The target is a PepSY domain-containing protein from Candidatus Lokiarchaeota.

Target sequence: MNESLNSLFSRWNELNAQIAQDLGSFDFESIKKIRKEQKQIENSIYDEVLLKAPQDIKQILPEECGEMEMGYEMSKNKFYFVMEAPDQDEEGPMILDAITIDSSGNVELIKDFEPPE

Starting nanobody, numbered sequentially along the chain: QVQLQESGGGLVQAGGSLRLSCAASGGTSRIAVMAWFRQAPGKAREFAAGIRWRGDSTDYEDSVKGRFTISRDNAKNTMYLQMNSLKPEDTAVYYCAAWARYPFNPGVLLYLVEYWGKGTQVTVSS

All structures and binding outcomes here are computed predictions, not laboratory measurements.

## Variant 1

Problem. The binder's V33, in CDR1, rests against target L23, F26 and F28, while R52, in CDR2, contacts F26 and hydrogen-bonds to the G24 backbone. Describe the predicted binding consequence of V33L/R52L.

Solution. Negligible. Both leucines keep the same neighbours, but the hydrogen bond disappears, suggesting it is dispensable. The starting design remains the incumbent.

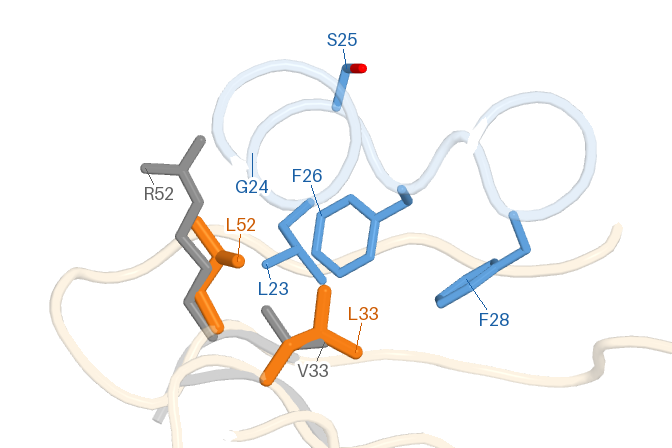
V33L/R52L near target L23, G24, F26 and F28, with old side chains gray, new ones orange and target residues blue. Each close-up shows one of several predicted models, with close polar atoms joined by dashes; only those that persist from model to model count as bonds in the text.

## Variant 2

Problem. G50, in CDR2, grazes target F26; F104, in CDR3, lies against target G71, Y80, V82 and F113. Explain briefly how G50Y/F104I changes predicted binding.

Solution. It erodes binding, and the incumbent stays. No reliable pose emerges, so crowding by tyrosine and loss of aromatic packing are only possibilities.

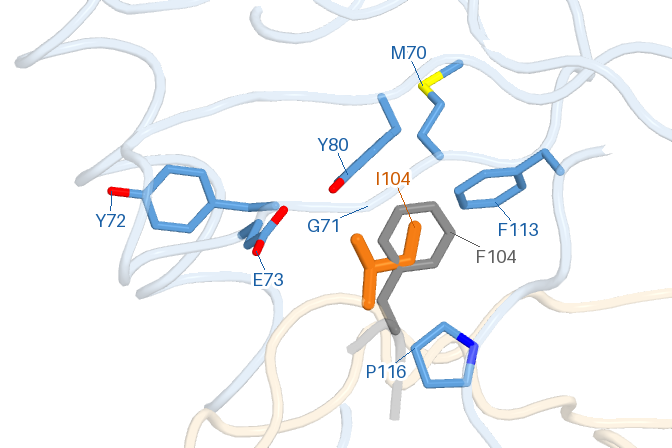
F104I near target G71, Y80 and F113.

## Variant 3

Problem. S57, in CDR2, contacts target F26; Y102, in CDR3, brushes target P116. Does S57N/Y102R retain less predicted affinity than the incumbent?

Solution. No, about the same, and neither mutation is kept. N57 only skims target F26, and R102 target E69, suggesting peripheral roles.

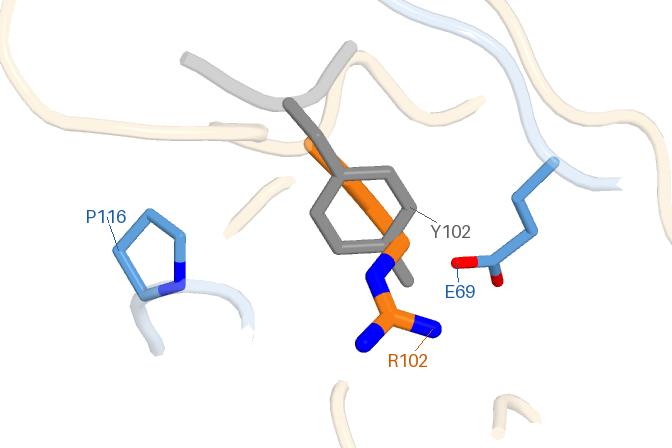
Y102R near target E69 and P116.

## Variant 4

Problem. The binder's G50 and S57 both border target F26, the glycine only loosely. Does G50D/S57F leave predicted binding unchanged?

Solution. No, it falls sharply, and the incumbent stands. The complex cannot be modelled with confidence. A charge beside the target's aromatic ring, or excess bulk at 57, may be responsible.

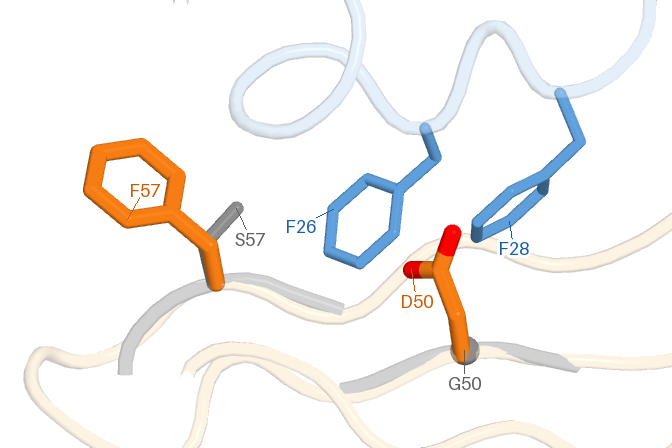
G50D/S57F laid onto the incumbent's pose, near target F26 and F28.

## Variant 5

Problem. S57 meets target F26, while R101, in CDR3, scarcely reaches target A20 and L23. Give a verdict on the predicted effect of S57A/R101M on binding.

Solution. Improvement. A57 keeps its contact, and M101 settles against target A20 and L23. Methionine plausibly suits this nonpolar helix face better than charged arginine, though either mutation could be responsible. This variant becomes the incumbent.

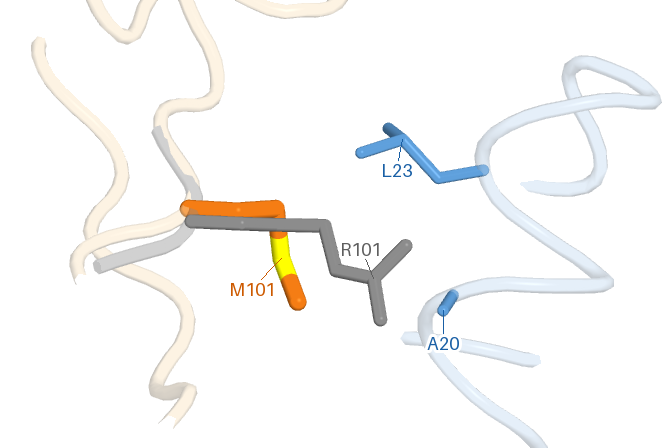
R101M near target A20 and L23.

## Variant 6

Problem. In CDR3, W99 lies against target L23 and F28, and N105 now brushes target P116. What does W99S/N105W do to predicted binding?

Solution. It weakens binding severely, and both mutations are dropped. There is no dependable pose to inspect. Serine probably leaves the hydrophobic patch uncovered, although the new tryptophan may also interfere.

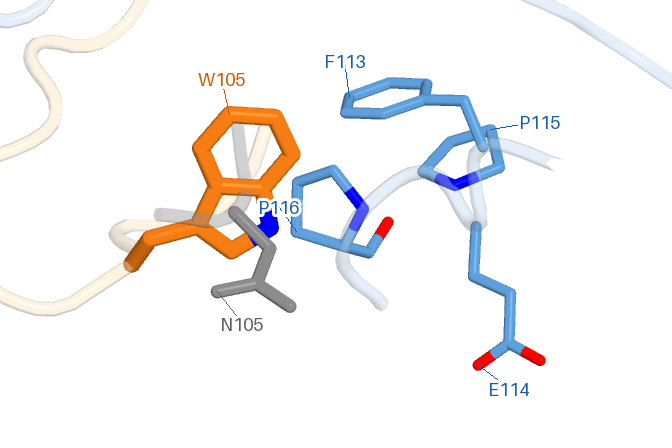
N105W laid onto the incumbent's pose, near target F113 through P116.

## Variant 7

Problem. M101 contacts target A20 and L23; the backbone of L110, in CDR3, hydrogen-bonds to target N16. Is M101T/L110Q expected to retain less affinity than the incumbent?

Solution. No, roughly as much, so the incumbent stays. T101 has no stable partner, and Q110 merely grazes target W12, E69 and M70. The contacts do not explain why these losses are tolerated.

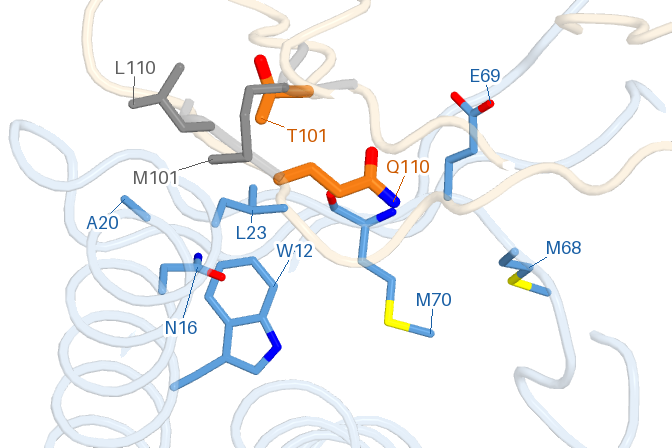
M101T/L110Q near target W12, N16, A20, L23 and M70.

## Variant 8

Problem. In CDR3, G107 skims target E73, while Y111 contacts target W12, E69 and M70, hydrogen-bonding to E69. Does G107D/Y111P leave predicted binding unchanged?

Solution. No, it rises greatly, giving a new incumbent. D107 hydrogen-bonds to the target's M74 backbone and to both the side chain and backbone of S75. P111 keeps the W12 and M70 contacts, and binder L109 gains a backbone hydrogen bond with target Y72. The added bonds probably anchor the loop while proline stiffens it, but their contributions cannot be separated.

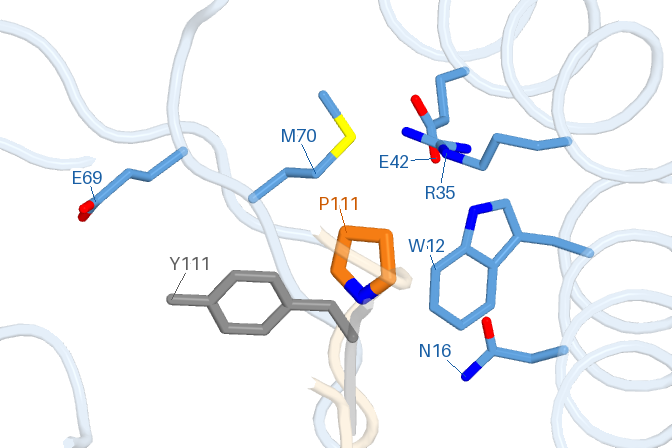
Y111P near target W12, E69 and M70.

## Variant 9

Problem. A32, in CDR1, lightly touches target L23; V108, in CDR3, rests on target P116. Describe the predicted binding consequence of A32E/V108M.

Solution. Decline. E32 presses against target L23, and M108 reaches E73 and Y80 as well as P116. Placing a carboxylate against leucine may cost more than the extra packing returns. Neither mutation is kept.

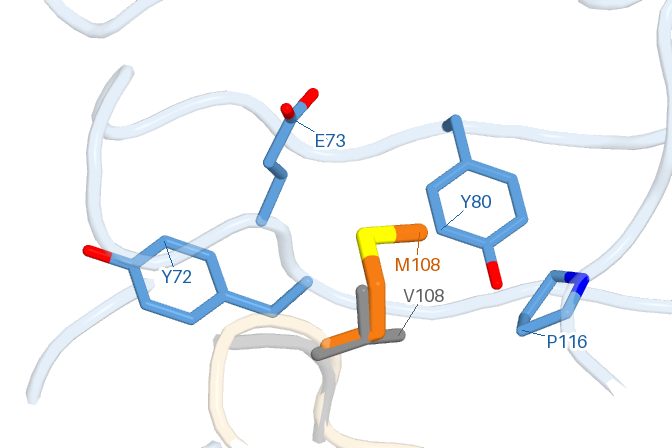
V108M near target E73, Y80 and P116.

## Variant 10

Problem. In CDR3, Y102 now contacts target A20, and L112 contacts target I19. Explain briefly how Y102F/L112V changes predicted binding.

Solution. It boosts binding, and this variant becomes the incumbent. Both residues keep their partners, so the contacts offer no clear explanation. Shedding a hydroxyl and some bulk may improve the fit to this nonpolar surface.

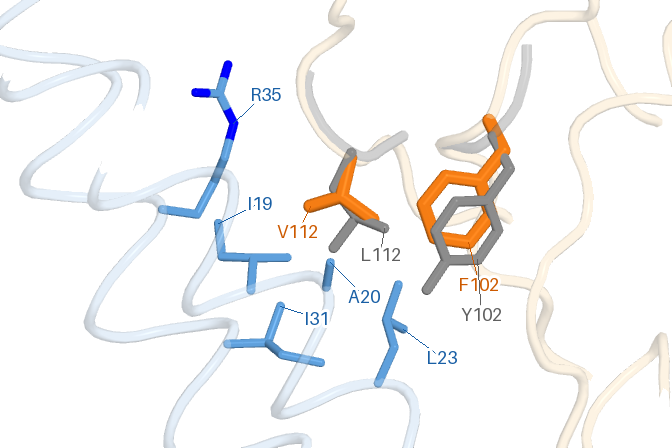
Y102F/L112V near target I19, A20 and L23.

## Variant 11

Problem. M101 spans target N16, I19, A20 and L23; F104 now shares a backbone hydrogen bond with target E117. Does M101Y/F104H retain less predicted affinity than the incumbent?

Solution. No, about the same, and the incumbent holds. Y101 covers similar ground and hydrogen-bonds to the target's N16 backbone, while H104 preserves the E117 bond. Both replacements seem able to fill the existing roles.

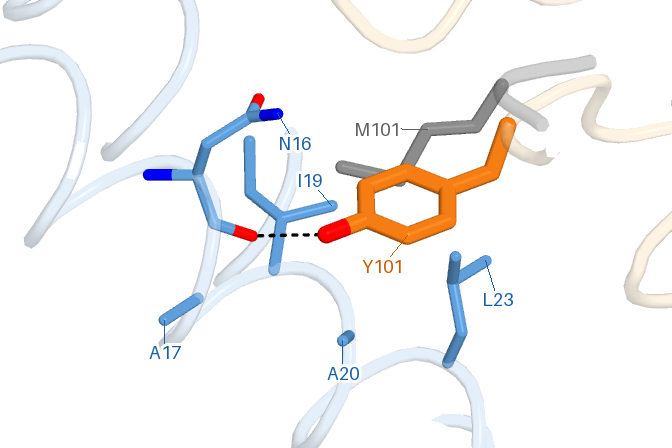
M101Y near target N16, I19, A20 and L23.

## Variant 12

Problem. I51, in CDR2, grazes target F26; P111 sits against target W12 and M70. Is predicted binding unchanged by I51W/P111K?

Solution. No, it drops steeply, and the variant is discarded. W51 still only grazes F26. K111 adds hydrogen bonds and a salt bridge with target E67, but approaches the positive R35, while binder D107 nears the negative target E73. Repulsion, lost proline rigidity or tryptophan's bulk may outweigh the new bonds.

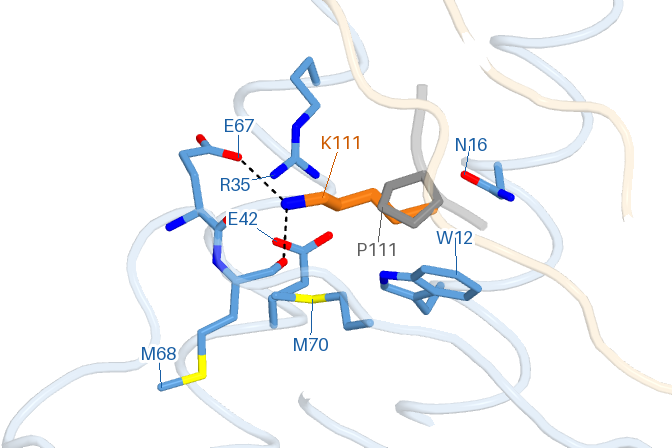
P111K near target W12, R35, E67 and M70.

## Variant 13

Problem. I51 brushes target F26; L109, in CDR3, contacts target W12, Y72 and M74 and bonds to the Y72 backbone. Sum up the predicted binding effect of I51V/L109S.

Solution. Neutral. V51 stays marginal. S109 keeps the backbone bond and adds hydrogen bonds to target N13 and N16, perhaps offsetting the lost packing. The incumbent stays.

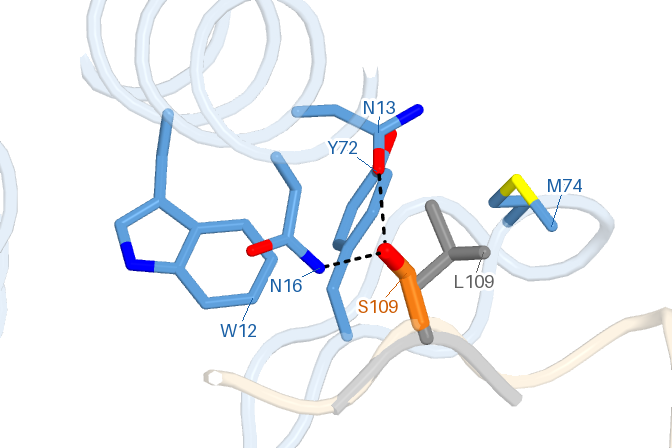
L109S near target W12, N13, N16, Y72 and M74.

## Variant 14

Problem. F104 bonds through its backbone to target E117, and P111 contacts target W12 and M70. How does F104I/P111G alter predicted binding?

Solution. It reduces binding, so neither mutation is kept. I104 touches target E117 without the hydrogen bond, and G111 trades its packing for a backbone bond with target M70. Glycine may loosen the loop, but F104I also accompanies the decline in variant 2.

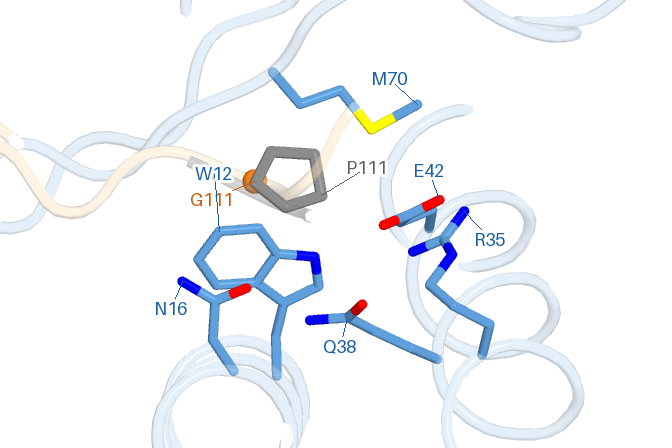
P111G near target W12 and M70.

## Variant 15

Problem. V33 contacts target L23, F26 and F28, while G50 hardly reaches F26. Is V33D/G50V expected to hold less affinity than the incumbent?

Solution. No, about as much, and the incumbent remains. D33 loses target L23, and V50 meets F26 and F28, while the binder's A35, F37 and F47 lose F28. Valine's new packing may compensate for these losses.

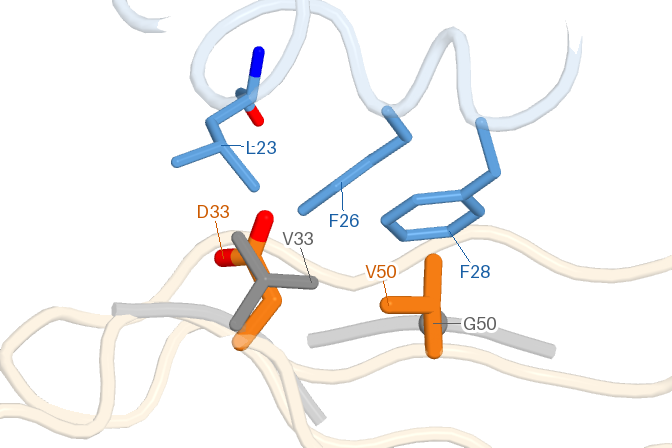
V33D/G50V near target L23, F26 and F28.

## What the predictions favor

The best design is variant 10, which carries S57A/R101M/Y102F/G107D/Y111P/L112V. It is predicted to bind far better than the start, with a confidently modelled interface.

Final sequence: QVQLQESGGGLVQAGGSLRLSCAASGGTSRIAVMAWFRQAPGKAREFAAGIRWRGDATDYEDSVKGRFTISRDNAKNTMYLQMNSLKPEDTAVYYCAAWAMFPFNPDVLLPVVEYWGKGTQVTVSS

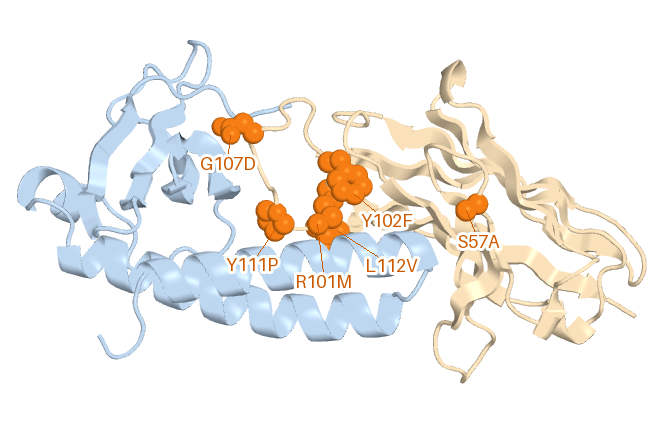
The final complex, with the target pale blue, the binder pale orange and side chains that differ from the start as orange spheres.

The predictions favor nonpolar cover for target L23, F26 and F28, supplied by the binder's V33, A35, A57 and W99 and framework F37 and F47. Along the target helix bearing I19 and A20, they favor hydrophobic M101, F102 and V112, although position 101 tolerates threonine and tyrosine.

The largest predicted gain pairs aspartate at binder position 107, hydrogen-bonded to target M74 and S75, with proline at 111, against target W12 and M70. Backbone bonds from binder positions 104, 109 and 110 also hold CDR3, and an aromatic ring appears preferable at 104.

Because the mutations come in pairs, the cautions are tentative. In the binder, avoid tyrosine or aspartate at 50, a small residue at 99, glutamate at 32, and lysine or glycine at 111. Extra contacts alone do not ensure better predicted binding, especially when they bring like charges together.